# Minibinder design against Enterobacter kobei thermostable hemolysin

The target is thermostable hemolysin from Enterobacter kobei, or possibly one domain of it.

Target sequence: MPPYTLKWLHGEYEQNDISALIRENYQQVYQASISRCMPWLIGLYDANGELKAASGVHIASQGSLYLEKYLDSPIEVTLSSRLSQSVSRAAIVEIGNFAARDGASARIMFAALCQVLTEYQFSWIVFTGTKKIRNTFHRLNLNPILIMPANPARLGNDAHEWGKYYQYDPQIMAGELAGGHSALRKVRTSS

Starting minibinder, 87 residues: DFTLPLDYLYKYKKSKKLFILLMSLFTALYKYQKNKGSKKSKKIKKKIKKLIKKIMKEVKKIMKKKGIKSKEDKELIEFLEELRKKI

This is the structural model for those sequences.
């Protein structure tokens, strides 16, 4: 297997290949014109330096998460109640803005995200999973918790920028990073 | 040059607190560069100086627990001191 490289980028930069892949994918798949990506972006590059996948990351302790727009309570309250255990907001990270050139790159990207976020001692990823993203989880033998549908009515006028996204049945999901899944790939990050 | 090298995120991957502080510094540096010369730059500069102080304090705690000063620790402190001079 050729080695992959992860590169991080601040999401407010206007012109970069990572955000371009995300916007291109959202336009092609959802006819969506998203105006802003998540605060941090990660790109997966193959051995030839070609960008194969991208994702956004939002650390819950640094601000309100995008998916919290769909919730009545903060994510740590919602998740703590669902699990009947205390989940610290400091342990939670949202992933989103997911884009991949193909199914294999999508699986590698998600495995790499889980590995990196575990190395930074996060315990939970939270995300809005379309049917395609949920299928990726099943292929990795990961069983995230389903919380609720992502209701576009909660976004008001902002729902317009998402095009046909809600036709893909997005669900708010949570996955524990400290699962004992040996199927996760070891991917080295570099800047 | 106000770009925070992302290599620091990987060098301190076992310190969640330092990781978050470095990400916050990078965001503040980007905003400072974008608002250079404006009235907003004074507030952003103050935030950068506070973040540098917090990061240095956290690195010193790590060095004390290790009992040694690694090359990486010295490089980060020197980077932060140089950055503080340029701000």
């Amino acid at each position: 297997m050729p080695p992959y490289t992860l590169k991080w980028l601040h999401g407010e930069y206007e012109q970069n290949d990572i955000s371009a892949l995300i916007r291109e994918n959202y336009q092609q798949v959802y006819q969506a014109s998203i105006s802003r990506c998540m605060p941090w972006l990660i790109g997966l590059y193959d051995a030839n330096g070609e960008l194969k996948a991208a994702s956004g990351v939002h650390i819950a302790s640094q601000g309100s998460l995008y998916l919290e727009k769909y919730l009545d309570s903060p994510i740590e309250v919602t998740l703590s109640s669902r699990l009947s255990q205390s989940v610290s907001r400091a342990a939670i990270v949202e992933i989103g803005n997911f884009a991949a050139r193909d199914g294999a790159s999508a699986r590698i990207m998600f495995a790499a995200l889980c590995q990196v976020l575990t190395e930074y001692q996060f315990s939970w990823i939270v995300f809005t999973g379309t049917k395609k993203i949920r299928n990726t989880f099943h292929r990795l033998n990961l069983n995230p918790i389903l919380i609720m549908p992502a209701n576009p009515a909660r976004l008001g006028n902002d729902a317009h920028e998402w095009g046909k996204y809600y036709q893909y049945d997005p669900q708010i999901m949570a996955g524990e990073l400290a699962g004992g899944h040996s199927a996760l790939r070891k991917v080295r990050t570099s800047s | 040059d106000f770009t925070l090298p992302l290599d620091y995120l990987y060098k301190y991957k076992k310190s969640k607190k330092l990781f978050i502080l470095l990400m916050s510094l990078f965001t503040a540096l980007y905003k400072y560069q974008k608002n250079k010369g404006s009235k907003k730059s004074k507030k952003i500069k103050k935030k950068i100086k506070k973040l540098i102080k917090k990061i240095m304090k956290e690195v010193k705690k790590i060095m004390k627990k290790k009992g040694i000063k690694s090359k990486e620790d010295k490089e980060l402190i020197e980077f932060l001191e140089e950055l503080r001079k340029k701000i």

The target's site combines strand residues Trp8, His10, Trp40 and Ile59, helical residues Gln62, Glu119 and Tyr120, and loop residues including Glu12, Tyr13, Ala90, Gln121 and Phe122. The binder meets it with its first two helices and the loop between them. All structures and binding outcomes here are computer predictions, not measurements.

## 1. S24L+T27I

The model says S24L+T27I weakens the interface. In the starting binder's second helix, Ser24 hydrogen-bonds to target Gln62 and Thr27 to target His10. The variant cannot be placed reliably. Removing both hydroxyls may leave those polar partners unsatisfied, though neither swap can be blamed individually.

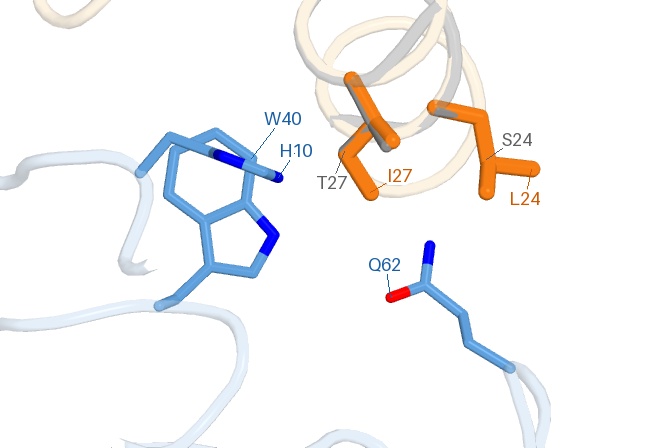
S24L+T27I overlaid on the earlier pose near target His10, Trp40 and Gln62, with old side chains gray, new ones orange and target residues blue. Here and below, any dashes link polar atoms that lie close in one sampled model; the text follows the consensus of the predictions, so the two can differ.

## 2. M23Q

Assuming the binder acquires M23Q, the predicted complex is less stable. Binder Met23, in the second helix, rests against target Trp40 and Ile59, while the glutamine variant has no dependable pose. Glutamine has similar reach, but its amide is probably a poor match for this hydrophobic surface.

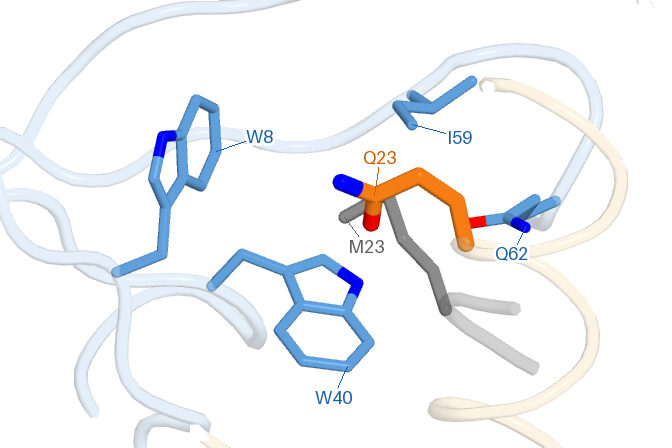
M23Q beside target Trp8, Trp40, Ile59 and Gln62.

## 3. D7Y+M23L

D7Y+M23L is a predicted loss for binding. Binder Asp7, in the first helix, only grazes target Ser191, whereas Met23 lies against Trp40 and Ile59. The variant's placement is uncertain. Leucine stays hydrophobic, but its branched shape may fit less well, or the bulky new tyrosine may be responsible.

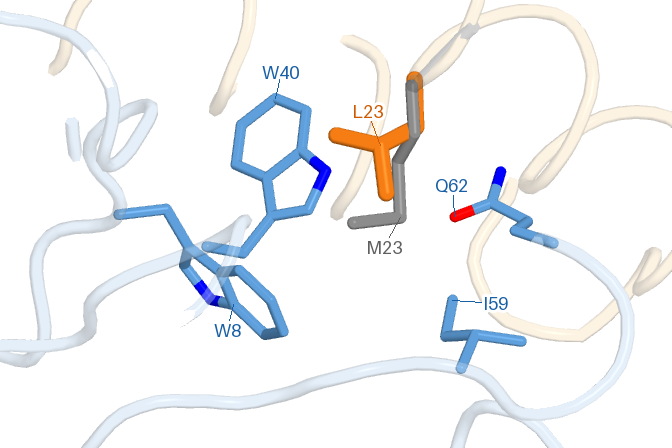
M23L overlaid on the earlier pose near target Trp8, Trp40, Ile59 and Gln62.

## 4. K14Q

The computed binding call for K14Q is essentially no change. Binder Lys14, in the connecting loop, hydrogen-bonds to target Gln121 through its own backbone, and glutamine does likewise. The positive charge therefore seems dispensable. The starting design remains the best so far.

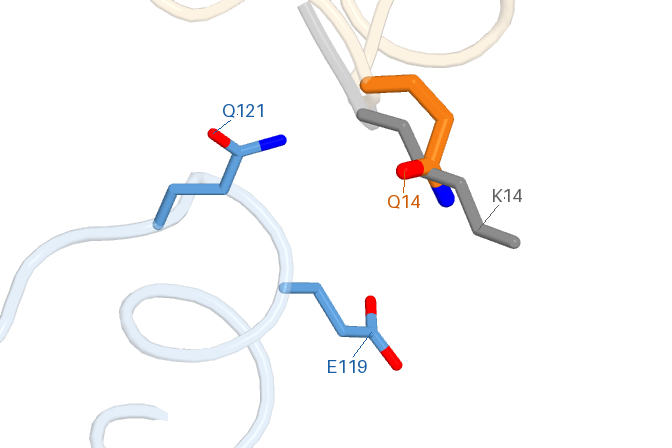
K14Q beside target Glu119 and Gln121.

## 5. M23R+T27N

With M23R+T27N applied, predicted binding is reduced. Binder Met23's contacts with target Trp40 and Ile59, and Thr27's bond to His10, give way to an unresolved pose. Arginine brings charge to a hydrophobic patch, and asparagine presents its polar groups differently from threonine. Either could be costly.

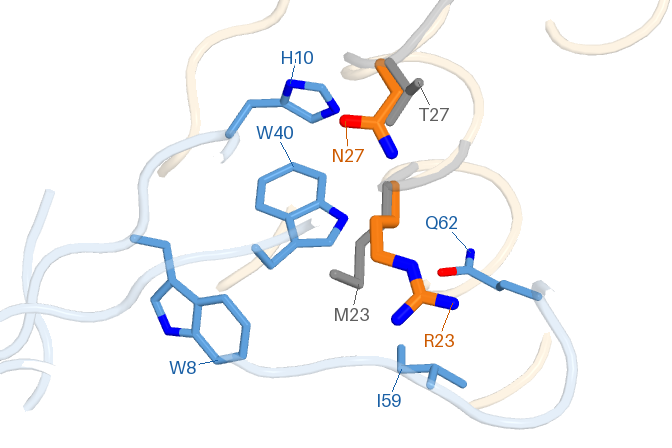
M23R+T27N overlaid on the earlier pose near target Trp8, His10, Trp40, Ile59 and Gln62.

## 6. K14N

Note: K14N is expected to leave the complex about as stable as before. Like lysine, asparagine keeps the binder's backbone bond to target Gln121, again suggesting that the side chain matters little. Binder Thr27 loses its packing against target His10 at no evident cost. The swap is not carried forward.

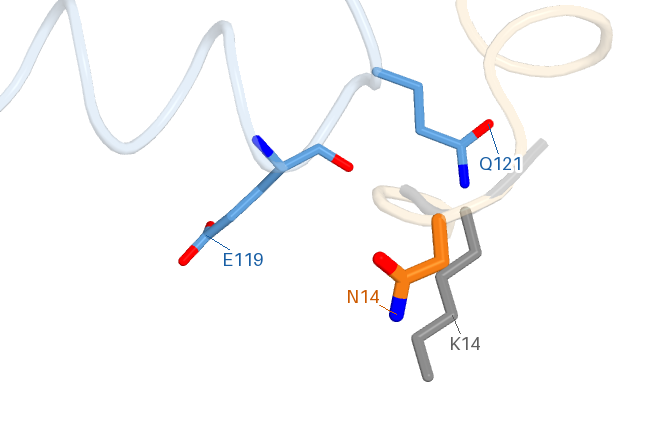
K14N beside target Glu119 and Gln121.

## 7. I20K+T27V

The model says I20K+T27V weakens binding. Binder Ile20, in the second helix, leans on target Gln62 and bonds to it through the backbone, while Thr27 bonds to target His10. No convincing pose emerges for the variant. Valine mimics threonine's shape without its hydroxyl, and lysine replaces a compact hydrophobe with a flexible charge. Their effects cannot be separated.

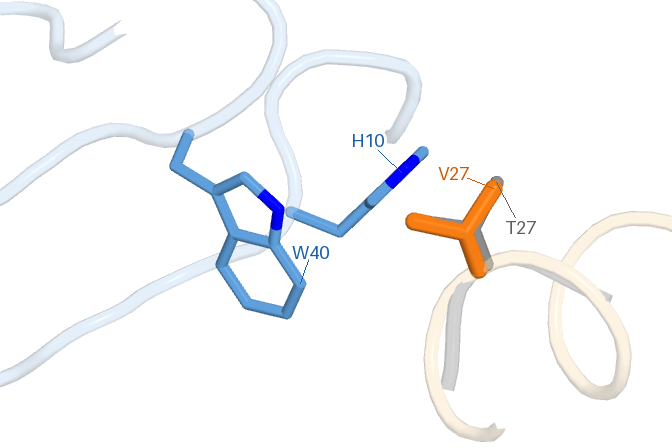
T27V overlaid on the earlier pose near target His10 and Trp40.

## 8. Y30H

Assuming the binder acquires Y30H, the modelled complex is about as stable as before. Binder Tyr30, further along the second helix, touches target His10, Glu12 and Tyr13 and hydrogen-bonds to the Glu12 backbone. Histidine contacts just Tyr13, but also hydrogen-bonds to it, which may offset the smaller footprint. Tyr30 stays.

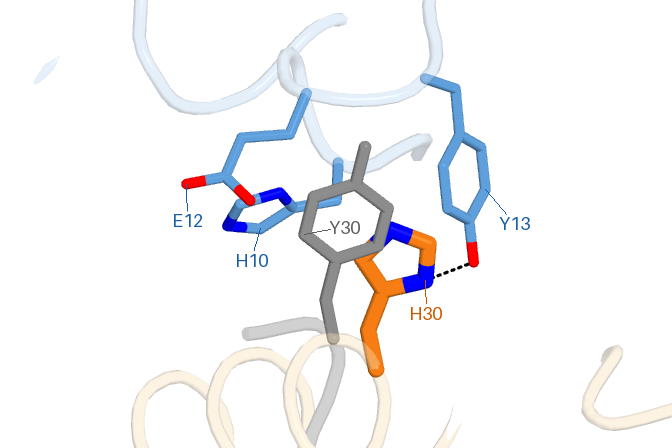
Y30H beside target His10, Glu12 and Tyr13.

## 9. L6W+L9E

L6W+L9E is a computed loss for binding. In the first helix, binder Leu6 sits against target Trp8, and the backbone of binder Leu9 bonds to target Tyr120. The model cannot settle on a pose for the variant. Tryptophan may crowd the site, or glutamate may be unwelcome among aromatic rings.

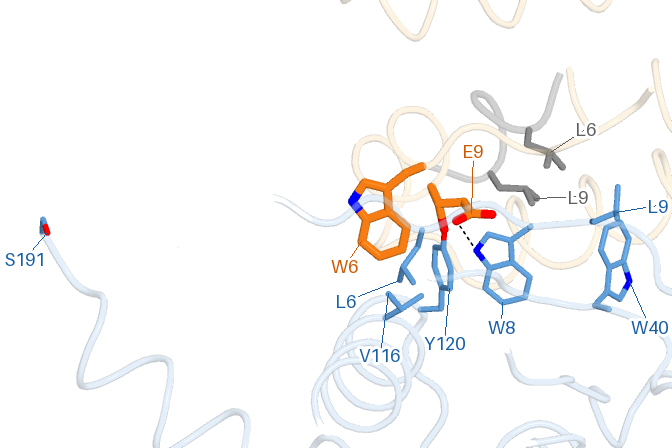
Binder swaps L6W+L9E beside target Leu6, Trp8, Leu9, Trp40, Val116 and Tyr120.

## 10. Y10I+K14N

The predicted binding call for Y10I+K14N is a loss. Binder Tyr10, in the first helix, lies against target Thr189 and Ser190, and Lys14 makes its backbone bond to Gln121. The variant has no trustworthy placement. Since K14N alone is neutral, suspicion falls on Y10I, whose branching next to the backbone may suit this helical position poorly.

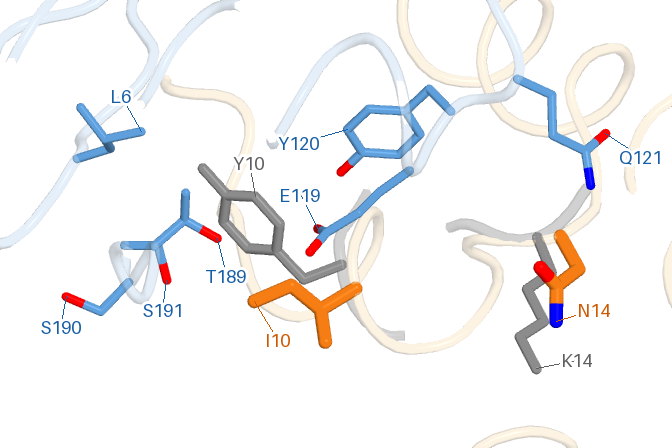
Y10I+K14N overlaid on the earlier pose near target Glu119, Tyr120, Gln121, Thr189 and Ser190.

## 11. S24D

With S24D applied, predicted binding is enhanced. Binder Ser24 hydrogen-bonds to target Gln62, and so does aspartate. The contacts alone do not explain the gain, but a carboxylate may accept a stronger bond from the glutamine amide. The S24D variant becomes the best design so far.

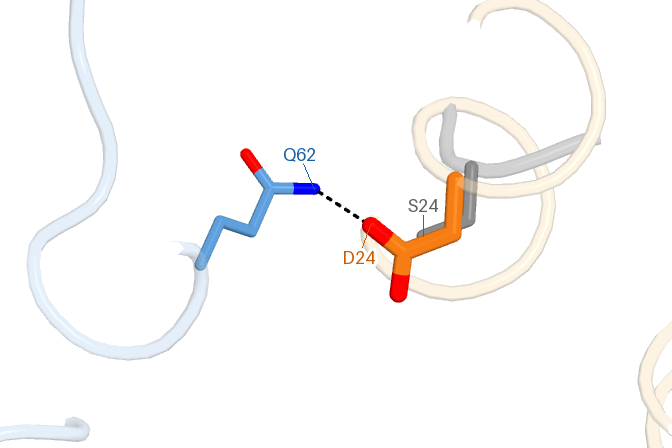
S24D beside target Gln62.

## 12. K16R+F19R

Note: K16R+F19R is expected to weaken the complex severely. Early in the second helix, binder Lys16 bonds to the backbone of target Ala90 and Gln121, while Phe19 nestles among target Trp8, Ile59, Tyr120 and Phe122. The variant cannot be docked with confidence. K16R preserves a charge, whereas F19R introduces one into a hydrophobic cluster, making it the likelier cause, though this step cannot separate them.

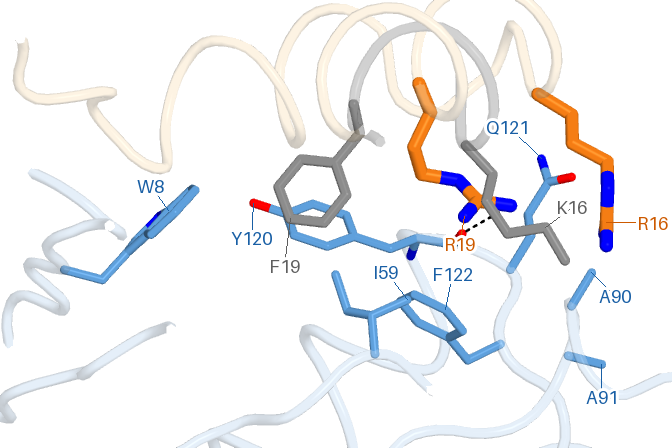
K16R+F19R beside target Trp8, Ile59, Ala90, Tyr120, Gln121 and Phe122.

## 13. K16R

The model says K16R strengthens the interface. Binder Arg16 keeps lysine's bonds to the target backbone at Ala90 and Gln121 and its packing with Gln121 and Phe122, and now also presses against Ala90 and Ala91. The broad, flat guanidinium group probably covers this loop surface more fully. This also implicates F19R in the previous step. K16R joins S24D in the best design so far.

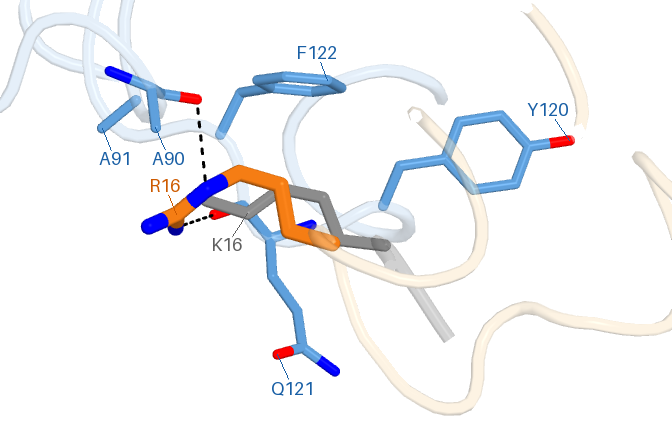
K16R beside target Ala90, Ala91, Tyr120, Gln121 and Phe122.

## 14. Y10L+I20V

Assuming the binder acquires Y10L+I20V, the predicted complex is more stable. By this stage, binder Tyr10 touches target Trp8 and hydrogen-bonds to its backbone. Leucine keeps the Trp8 packing and instead bonds to target Tyr120 through its own backbone. Binder Val20 retains isoleucine's contacts with target Ile59, Gln62 and Phe122 but drops the backbone bond to Gln62, and binder Tyr30 loses touch with target His10.

Smaller side chains may let the helices seat better, and leucine favors a helix more than the isoleucine tried at position 10. Neither swap can be credited alone, and both are carried forward.

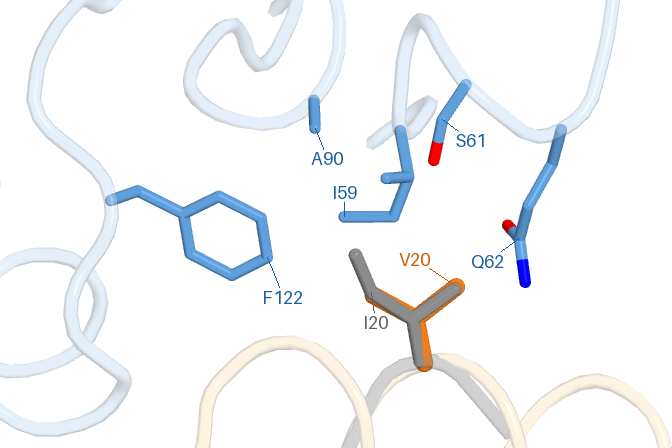
I20V beside target Ile59, Ser61, Gln62, Ala90 and Phe122.

## 15. K13F+K31E

K13F+K31E is a predicted loss for binding. Binder Lys13, in the loop, forms a salt bridge with target Glu119 and lies along Tyr120, while phenylalanine merely brushes Tyr120. Binder Lys31, in the second helix, skims target Glu12, and glutamate makes no lasting contact. Other contacts shift both ways, with binder Leu6 leaving target Trp8 and Leu10 gaining Tyr120. The lost salt bridge is a plausible cause, but repulsion between binder Glu31 and target Glu12 could contribute.

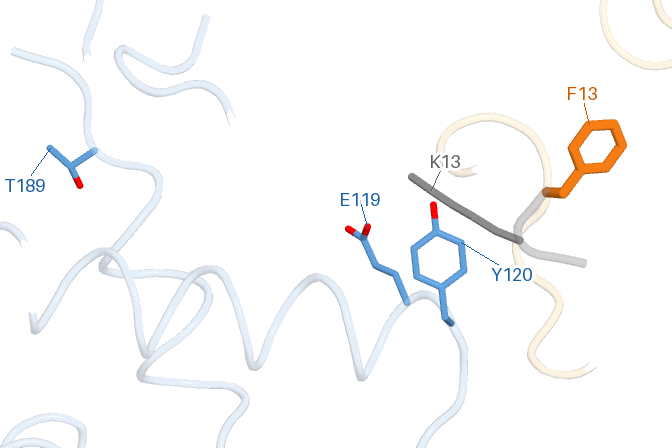
K13F beside target Glu119, Tyr120 and Thr189.

## 16. M23I

The modelled binding call for M23I is a loss. Isoleucine keeps binder Met23's contacts with target Trp40 and Ile59 and adds Trp8. Nearby, however, binder Phe26 leaves target His10 and Tyr13, and Thr27 switches its hydrogen bond from His10 to Trp40. Binder Phe19 and Tyr30 pick up packing, apparently without compensating. The stiffer, branched side chain may displace the helix, so extra contact need not mean a better fit.

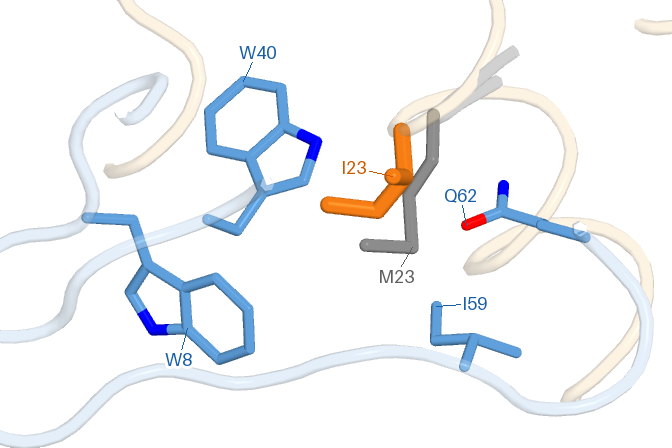
M23I beside target Trp8, Trp40, Ile59 and Gln62.

## 17. T3M+K17E

With T3M+K17E applied, computed binding is enhanced. Binder Thr3, in the N-terminal loop, has no persistent target contact, and methionine only just reaches target Tyr13. Position 17, in the second helix, makes no stable contact as lysine or glutamate. Elsewhere, binder Lys13 gains packing with target Glu119, Asp24 gains packing with Gln62, and Val20 forms a backbone bond to Gln62. The swapped residues' own contacts hardly explain the gain, which may be indirect. Both swaps are kept.

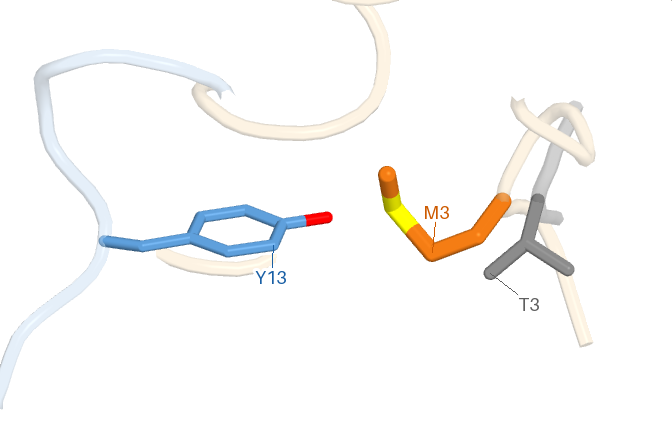
T3M beside target Tyr13.

## The final design

The best design overall carries T3M+Y10L+K16R+K17E+I20V+S24D. It is predicted to bind far better than the start, with a confidently modelled interface.

Final sequence: DFMLPLDYLLKYKKSRELFVLLMDLFTALYKYQKNKGSKKSKKIKKKIKKLIKKIMKEVKKIMKKKGIKSKEDKELIEFLEELRKKI

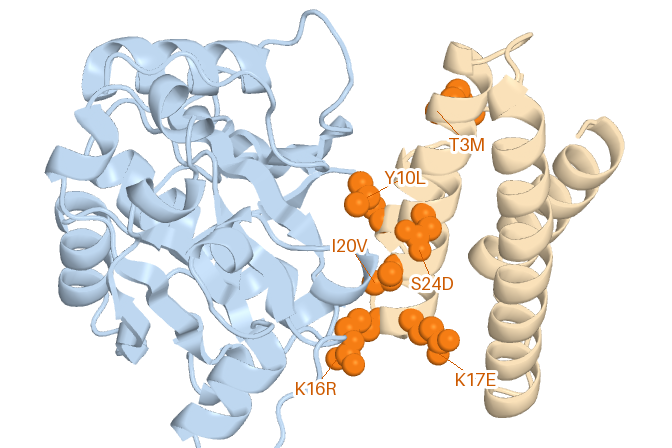
The whole final complex, with the target pale blue, the binder pale orange and side chains that differ from the start as orange spheres.

## What this target wants from a binder

The predictions favor a hydrophobic center, with binder Leu6, Leu10, Phe19, Val20, Met23 and Phe26 covering target Trp8, Trp40, Ile59, Tyr120 and Phe122. Position 23 appears to need a flexible, unbranched hydrophobe, since glutamine and isoleucine each fare worse alone. Leu10 and Val20 are favored as a pair.

Around that center, the predictions favor matched polar groups: binder Arg16 for the target backbone at Ala90 and Gln121, and Asp24 for target Gln62. Binder Lys13 pairs with target Glu119 and Thr27 with His10, and both look worth keeping, although they are only ever replaced alongside other swaps. Binder position 14 tolerates glutamine or asparagine, and position 30 accepts histidine as well as tyrosine.

The modelled results argue against charge at binder position 19, polar or branched side chains at 23 and, more tentatively, isoleucine at 10 or removal of the hydrogen-bonding groups at 24 and 27.